Antibody Fv design against a Flavobacteriaceae YCII-related domain-containing protein

The target is a YCII-related domain-containing protein from Flavobacteriaceae: MRKLILLLLFPFLISAQDNAENKSQFVALYTVGNLWDKDKEPQNQPYFKEHSAFLSKLRKEETITLGARFSDTGMIVLKATDLQSAKALLHQDVAIQNGLFTVEVHPFLPFYRGCLE

The starting Fv, numbered sequentially along each chain, is: VH: QVQLVESGGGVVRPGRSLRLSCAASGFTFSDRGMNWVRQAPGKGLEWVAYIRADGKIKYYRDSVKGRFTISRDDSKNTLYLQMNSLRTEDTAVYYCARVFGEYYPPFPYPNALDVWGLGTTVTVSS VL: DIVMTQSPLSLSVTPGEPASISCRSSQSLVGYLDLNFLDWYLQKPGHSPQLLIYLASRRASGVPDRFSGSGSGTEYTLKISRVEAEDVGVYYCMQSVTYPFTFGQGTKLEIK

Predicted complex (target, then binder):
């Protein structure tokens, strides 16, 4: 008995590109949560370092396309497949999980084009 | 018309005290962190002290710790620098300077100094 | 304390020509969100300082677009694409990543 009934082989999956082309933009709005201690500097809050690293990673991956703040609110614009995916991604942040910040996420549909310089 | 105007400078002998004031107008003073920055004659800029918008956090350069006290009175829109035990090396023009953004958590604001006063001169000489 | 070193300490520029000023820090100026906490100021003769650039590369309101900032980590550059007579003065970099905040020694820009 010799043989040869084995085969083989695996083709590549080539449809992975469709996920990248289906991404939309969302705005995420951060405000302080119940864990925030007004007597500490921001960088001394619990989970702030992890929060900073989380957003920095998403920025380096170009998932975050804009970051700003206004009044008591931090803001980012991010790419995701849908609203639930955007919320699920941002909820991986331990600062959100533990209540250092709260976050709202909304569809972001610009009606004027421009550059922030 | 955002404006910062310092006062209270003068000529004093070593060991004496002065109180500098900085009157703010044209913006919500209680929302901004404030700094004192000084410049000795013919020299560069030197940061002196900081006070957070809510007054709960203060920082000082080491050479003035224990001698200088930064404070604010939001009801008068005024920043102060109480300078005790003055030394000749404290001779400088003193500027008050406003932190760029409103102090609101959750994000730290840039600590850039976007508005400066005209300065008040302190001369400490024997 | 973070030592800030500017180069050159003085430069003389023909109007319309570019100028470049560098600022080096003894420690990294990278802070939260991987932002670069380096600001640039201009002190014109007889005046108080004015903010030009914050977070290494952001122009302050009202600053002409001929001013640009770049750099990261410990090395930063301010560029003026075409120097004008009103640009005369002393330029300072300042780190704002940790207290005490510290300035470079200043760079005096003059017109030839």
């Amino acid at each position: 008995m010799r043989k040869l009934i084995l085969l083989l082989l695996f083709p590549f999956l080539i449809s992975a590109q469709d996920n990248a082309e289906n991404k939309s933009q969302f705005v995420a709005l951060y405000t302080v949560g119940n864990l925030w201690d007004k007597d500490k500097e921001p960088q001394n809050q619990p989970y702030f370092k992890e929060h900073s690293a989380f957003l920095s990673k998403l920025r380096k991956e170009e998932t975050i396309t804009l970051g700003a703040r206004f009044s008591d609110t931090g803001m980012i614009v991010l790419k995701a497949t849908d609203l639930q995916s955007a919320k699920a991604l941002l909820h991986q942040d331990v600062a959100i999980q533990n209540g250092l910040f709260t976050v709202e996420v909304h569809p972001f549909l610009p009606f004027y084009r421009g550059c922030l310089e | 018309q955002v404006q910062l105007v310092e006062s209270g400078g003068g000529v004093v002998r070593p060991g004496r005290s002065l109180r500098l004031s900085c009157a703010a107008s044209g913006f919500t003073f209680s929302d901004r962190g404030m700094n004192w920055v000084r410049q000795a004659p013919g020299k560069g800029l030197e940061w002196v002290a900081y006070i957070r918008a809510d007054g709960k956090i203060k920082y000082y350069r080491d050479s003035v710790k224990g001698r200088f006290t930064i404070s604010r009175d939001d009801s008068k829109n005024t920043l102060y620098l109480q300078m005790n035990s003055l030394r000749t090396e404290d001779t400088a023009v003193y500027y008050c300077a406003r932190v760029f953004g409103e102090y609101y958590p959750p994000f730290p604001y840039p600590n850039a100094l976007d508005v400066w006063g005209l300065g008040t001169t302190v001369t400490v000489s024997s | 304390d973070i030592v800030m070193t500017q180069s050159p300490l003085s430069l003389s520029v023909t109007p319309g020509e570019p100028a470049s000023i560098s600022c080096r820090s003894s420690q990294s100026l990278v802070g939260y969100l991987d932002l670069n906490f380096l600001d640039w100021y201009l002190q014109k003769p007889g005046h108080s300082p004015q903010l030009l650039i914050y977070l290494a590369s952001r122009r302050a309101s009202g600053v002409p677009d001929r001013f640009s900032g770049s750099g990261s980590g410990t090395e930063y550059t301010l560029k003026i694409s075409r120097v004008e007579a009103e640009d005369v003065g002393v330029y300072y970099c300042m780190q704002s990543v940790t207290y005490p905040f510290t300035f470079g020694q200043g760079t005096k820009l003059e017109i030839k």

All structures and binding effects described here are computed, and none has been measured.

The first variant is light Y32H + D34Y. In the starting design, the initial reference, light Tyr32 rests against target Phe48, while light Asp34 hydrogen-bonds to target Ser56 and forms a salt bridge with target Lys60. Predicted affinity falls sharply, and no reliable binding pose emerges. Losing the aromatic packing, the charge pair or both could be responsible.

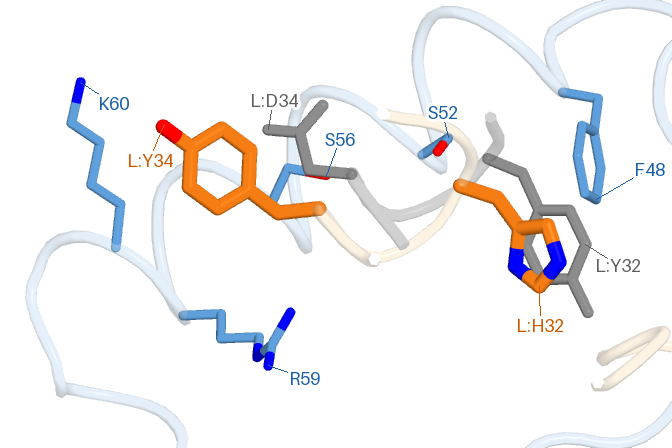
Light Y32H + D34Y near target Phe48, Ser56 and Lys60, with old side chains gray, new ones orange and target residues blue. In every panel, a dashed line is a polar contact in that particular model; the text goes by what most predictions agree on, which may be fewer bonds.

Heavy E102R + light Y32K replaces a glutamate whose backbone bonds to target Arg69, along with the tyrosine on target Phe48. The modelled interaction gets much weaker. The Fv cannot be placed confidently; lysine may be a poor partner for the phenyl ring, and the new arginine may also contribute.

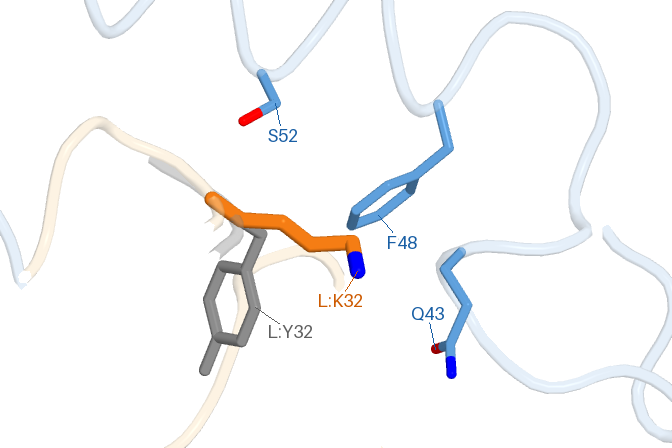
Light Y32K beside target Gln43, Phe48 and Ser52.

In heavy Y104F + light R58K, the original tyrosine lies against target Ser71 and Asp72, and the arginine grazes target Leu116 and Glu117. Predicted affinity is about unchanged, and the reference stays. Heavy Phe104 keeps that packing and adds a backbone hydrogen bond to target Arg69, while light Lys58 makes no lasting contact. The tyrosine hydroxyl appears dispensable.

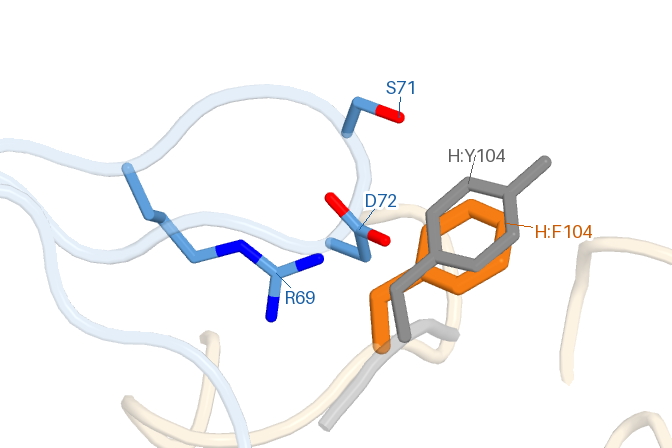
Heavy Y104F with target Arg69, Ser71 and Asp72.

Heavy Y59H + P105A changes a tyrosine that only brushes target Glu41 and a proline seated on target Val32 and Trp36. Predicted affinity rises, making this the reference. Heavy His59 lies against target Glu41 and hydrogen-bonds to it, while heavy Arg52 loses its salt bridge there. Heavy Ala105 makes only glancing contacts. Light Tyr32 now reaches target Ser52, and light Arg58 bonds to the backbone of target Glu117. The histidine's bond or a loop freed of proline could explain the gain.

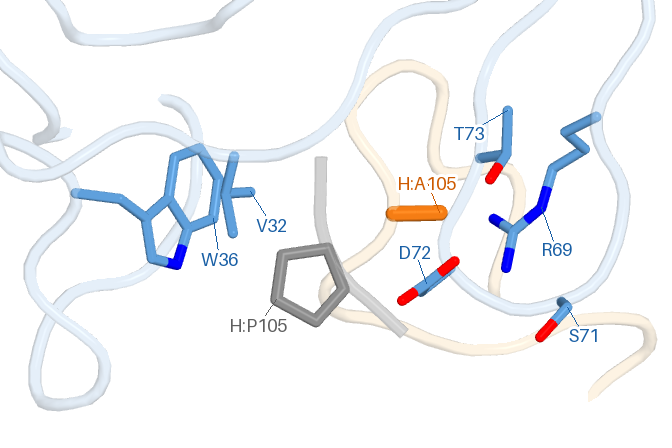
Heavy P105A among target Val32, Trp36, Arg69 and Asp72.

Next, heavy E102K + P108F alters the glutamate bonded to target Arg69 and a proline touching target Pro42. The modelled interaction holds about level, and neither substitution is kept. Both new residues bond to target Arg69 through their backbones, while heavy Tyr109 loses contact with it. Charge reversal at heavy 102 is probably tolerated because its bond uses the main chain.

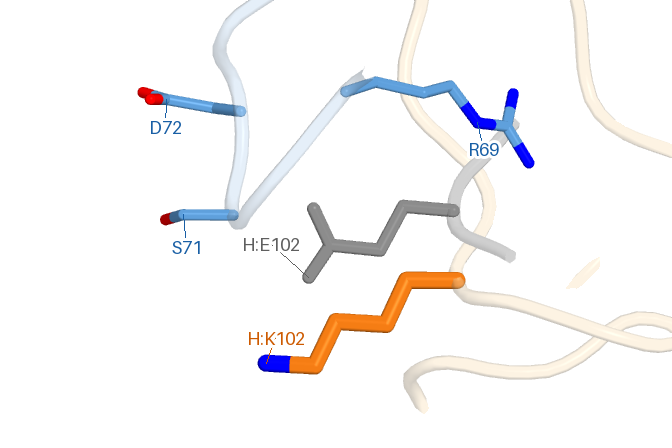
Heavy E102K near target Arg69, Ser71 and Asp72.

Heavy R52N + I57N exchanges the arginine that bonds to the backbone of target Lys38 and Lys40 and the isoleucine lying on target Glu41. Predicted affinity decreases steeply, leaving the pose uncertain. Asparagine is probably too short to replace the arginine and too polar to replace the isoleucine, though the effects are not separated.

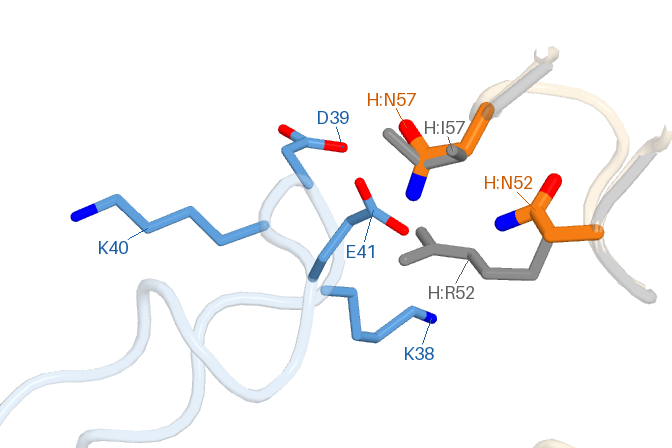
Heavy R52N + I57N overlaid on the reference pose, beside target Lys38 through Glu41.

In heavy A105D + light D34H, the alanine skims target Arg69 and Ser71 through Thr73, and the original aspartate pairs with target Lys60. The result is a far weaker modelled interaction with no dependable pose. The new carboxylate may repel target Asp72, and histidine would forfeit the salt bridge.

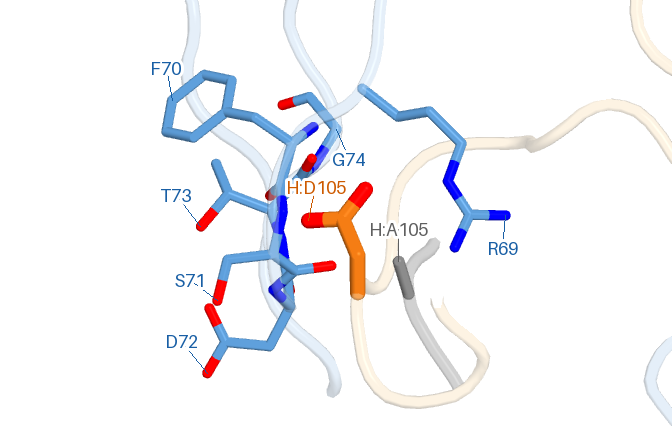
Heavy A105D overlaid on the reference pose, with target Arg69 through Gly74.

Heavy Y104P + Y109P replaces tyrosines that contact target Asp72 and Arg69, respectively. Predicted affinity increases, and both prolines enter the reference. Heavy Pro109 still meets target Arg69, while heavy Pro104 only brushes target Ser71 and Asp72. The contacts do not explain the gain; the prolines may stiffen CDR-H3 in a suitable shape.

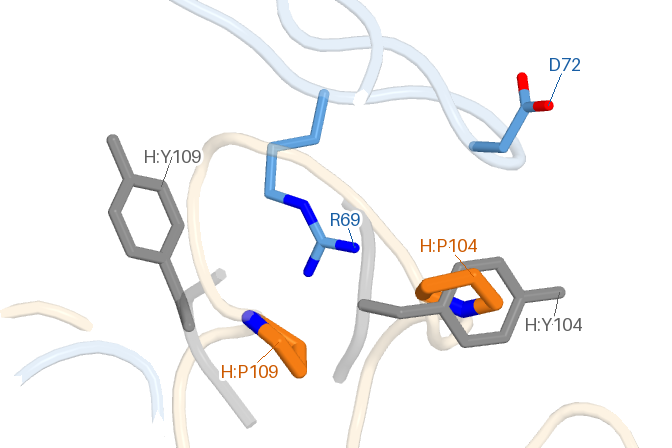
Heavy Y104P + Y109P with target Arg69 and Asp72.

Heavy I57L + E102K + A105F + P108F changes residues touching, in order, target Glu41, Arg69 and Ser71, Asp72, and Pro42 and Phe48. The modelled interaction gets weaker. Heavy Leu57 and Lys102 preserve their contacts, but both phenylalanines settle on target Arg69, which heavy Pro109 leaves. Heavy Arg52 loses its bond to target Lys40, and heavy Lys56 its salt bridge to target Asp39. Since E102K + P108F was neutral earlier, crowding from heavy Phe105 is a plausible but unproven cause.

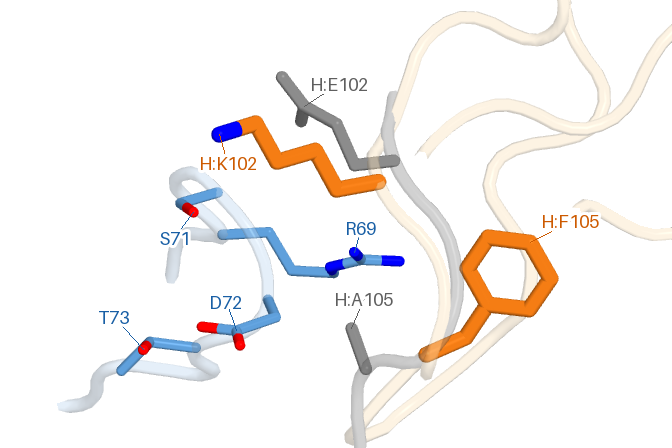
Heavy E102K + A105F near target Arg69, Ser71, Asp72 and Thr73.

Heavy Y103F + light L33D involves a tyrosine at the edge of target Trp36 and Lys38, and a leucine that lies on target Ser52 and Leu55 with its backbone bonded to that serine. Predicted affinity falls a long way, and the complex has no trustworthy pose. Burying a charge against target Leu55 is the likelier problem, although the missing hydroxyl could matter too.

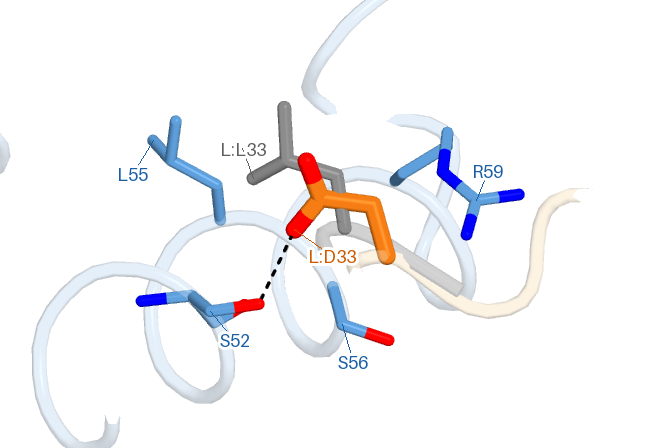
Light L33D facing target Ser52, Leu55, Ser56 and Arg59.

The next variant combines heavy F100L + P108F + A112S with light F101K. Of the old residues, only heavy Pro108 steadily touches the target, at Pro42 and Phe48. The modelled interaction gets stronger, and all four substitutions pass into the reference. Heavy Phe108 covers the same patch, and the other three still lack steady contact. Heavy Tyr103 gains a hydrogen bond to target Trp36, and the heavy Pro106 backbone gains one to target Arg69. An aromatic ring suits that nonpolar patch, but earlier variants containing P108F brought no gain, so the accompanying substitutions may help by reshaping the loop.

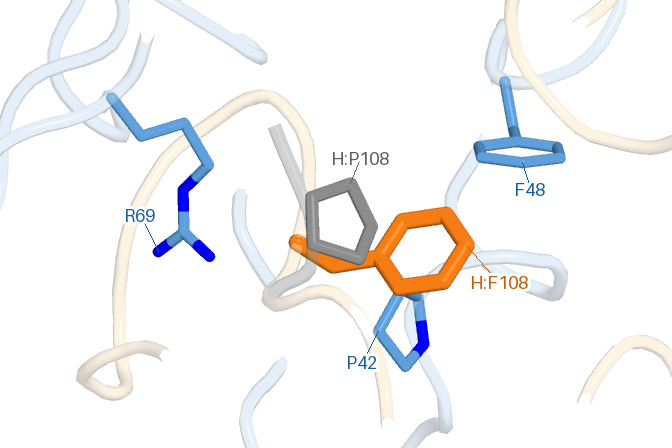
Heavy P108F with target Pro42, Phe48 and Arg69.

Heavy E102T + Y103V swaps the glutamate at target Arg69 and Ser71 and the tyrosine that now lies on and bonds to target Trp36. Predicted affinity decreases. Heavy Thr102 retains the backbone bond and adds one to the backbone of target Ser71, whereas heavy Val103 loses touch with the target. That points to the missing tyrosine as the likely cost.

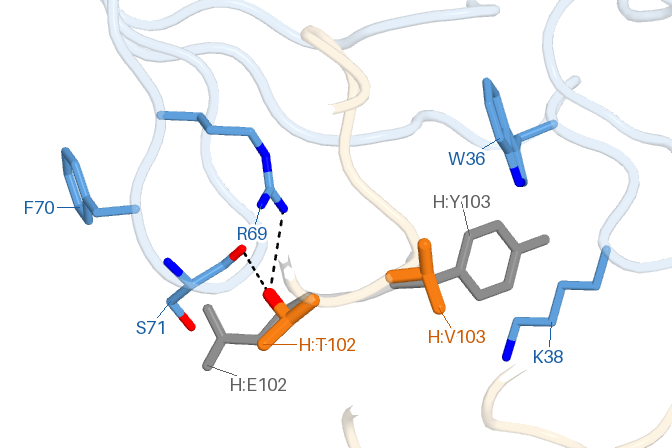
Heavy E102T + Y103V near target Trp36, Lys38, Arg69 and Ser71.

Heavy D54K + Y103M + P106N + F107Y follows. Heavy Asp54 grazes target Lys38, and heavy Tyr103 holds target Trp36. Heavy Pro106 nestles among target Tyr30, Thr31, Val32, Thr73 and Phe101, and heavy Phe107 among target Tyr30, Leu55, Arg69 and Gly74 through Ile76. There is a large fall in predicted affinity. Heavy Lys54 and Met103 make no steady contact, and heavy Asn106 keeps only target Val32. Heavy Tyr107 bonds to target His51 but loses target Arg69, Met75 and Ile76, and neighboring CDR-H3 contacts also slip. Polar groups probably fit this largely nonpolar site poorly.

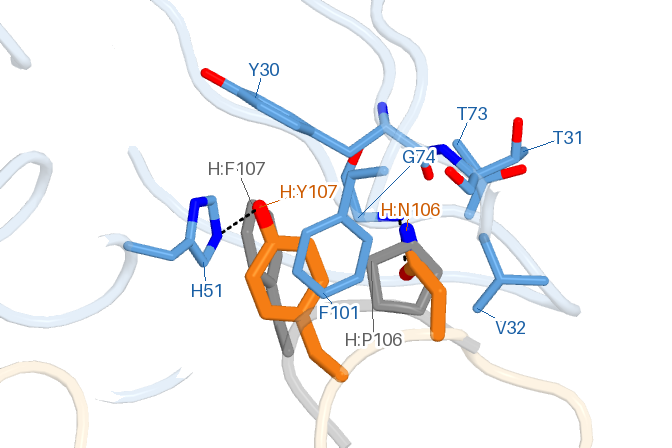
Heavy P106N + F107Y among target Tyr30, Val32, His51, Gly74 and Phe101.

In heavy K56D + light Y32F, the lysine pairs with target Asp39, and the tyrosine lies along target Phe48, His51 and Ser52, hydrogen-bonding to the histidine. The modelled interaction becomes far weaker, with no convincing pose. Aspartate would face a like charge and phenylalanine lacks the bonding hydroxyl, so either may be responsible.

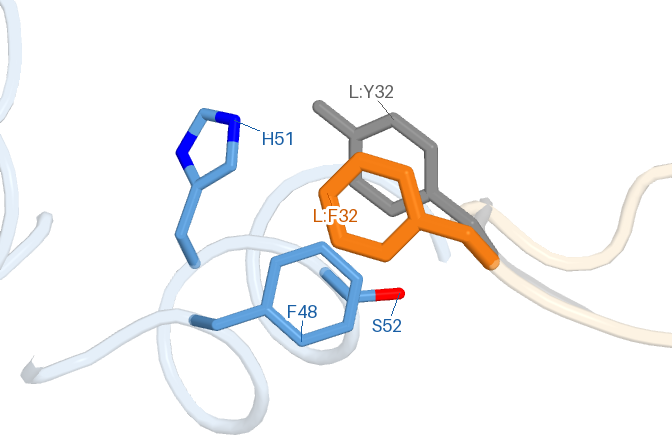
Light Y32F overlaid on the reference pose, beside target Phe48, His51 and Ser52.

Heavy D54L + F108M comes with light Y32K + Y99H. Heavy Asp54 and light Tyr99 just reach target Lys38 and Glu41, respectively, while heavy Phe108 and light Tyr32 both lean on target Phe48. Predicted affinity decreases greatly, and the binding geometry is unresolved. Stripping both rings from around target Phe48 is a reasonable explanation.

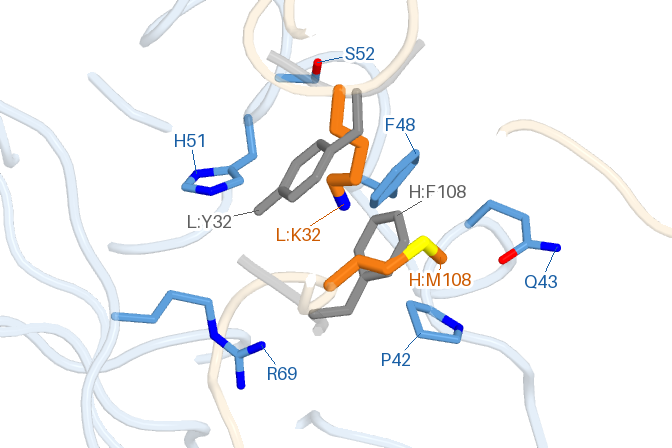
Heavy F108M + light Y32K overlaid on the reference pose, near target Pro42, Phe48 and His51.

The best design overall carries heavy Y59H + F100L + Y104P + P105A + P108F + Y109P + A112S and light F101K. It has a confidently modelled interface and a predicted affinity far above that of the start: VH: QVQLVESGGGVVRPGRSLRLSCAASGFTFSDRGMNWVRQAPGKGLEWVAYIRADGKIKHYRDSVKGRFTISRDDSKNTLYLQMNSLRTEDTAVYYCARVLGEYPAPFFPPNSLDVWGLGTTVTVSS VL: DIVMTQSPLSLSVTPGEPASISCRSSQSLVGYLDLNFLDWYLQKPGHSPQLLIYLASRRASGVPDRFSGSGSGTEYTLKISRVEAEDVGVYYCMQSVTYPKTFGQGTKLEIK

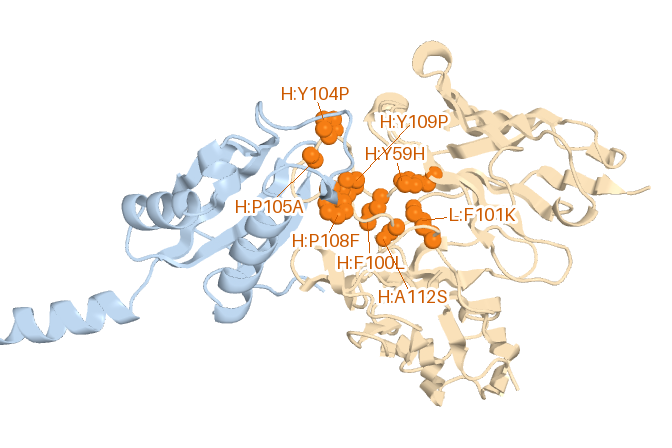
The whole final complex, with the target pale blue, the Fv pale orange and substituted side chains as orange spheres.

The predictions favor a nonpolar CDR-H3 core, with heavy Pro106 and Phe107 on the target strands around Tyr30 and Gly74, heavy Phe108 or proline on target Pro42 and Phe48, and heavy Tyr103 at target Trp36. Prolines at heavy 104 and 109 and a small residue at heavy 105 suit this arrangement, while heavy 102 appears more tolerant. Along the target helix, they favor tyrosine at light 32 and a hydrophobic residue at light 33.

Around that core, the predictions favor complementary polar groups: heavy Arg52, Lys56 and His59 along target Lys38 through Glu41, and light Arg58 near target Glu117. Light Asp34 is worth keeping, although its salt bridge is not evident in the final model. They disfavor polar replacements in the core, charge at light 32 or 33, and acids facing target Asp39 or Asp72. Every variant combines substitutions, so these single-position preferences remain inferences.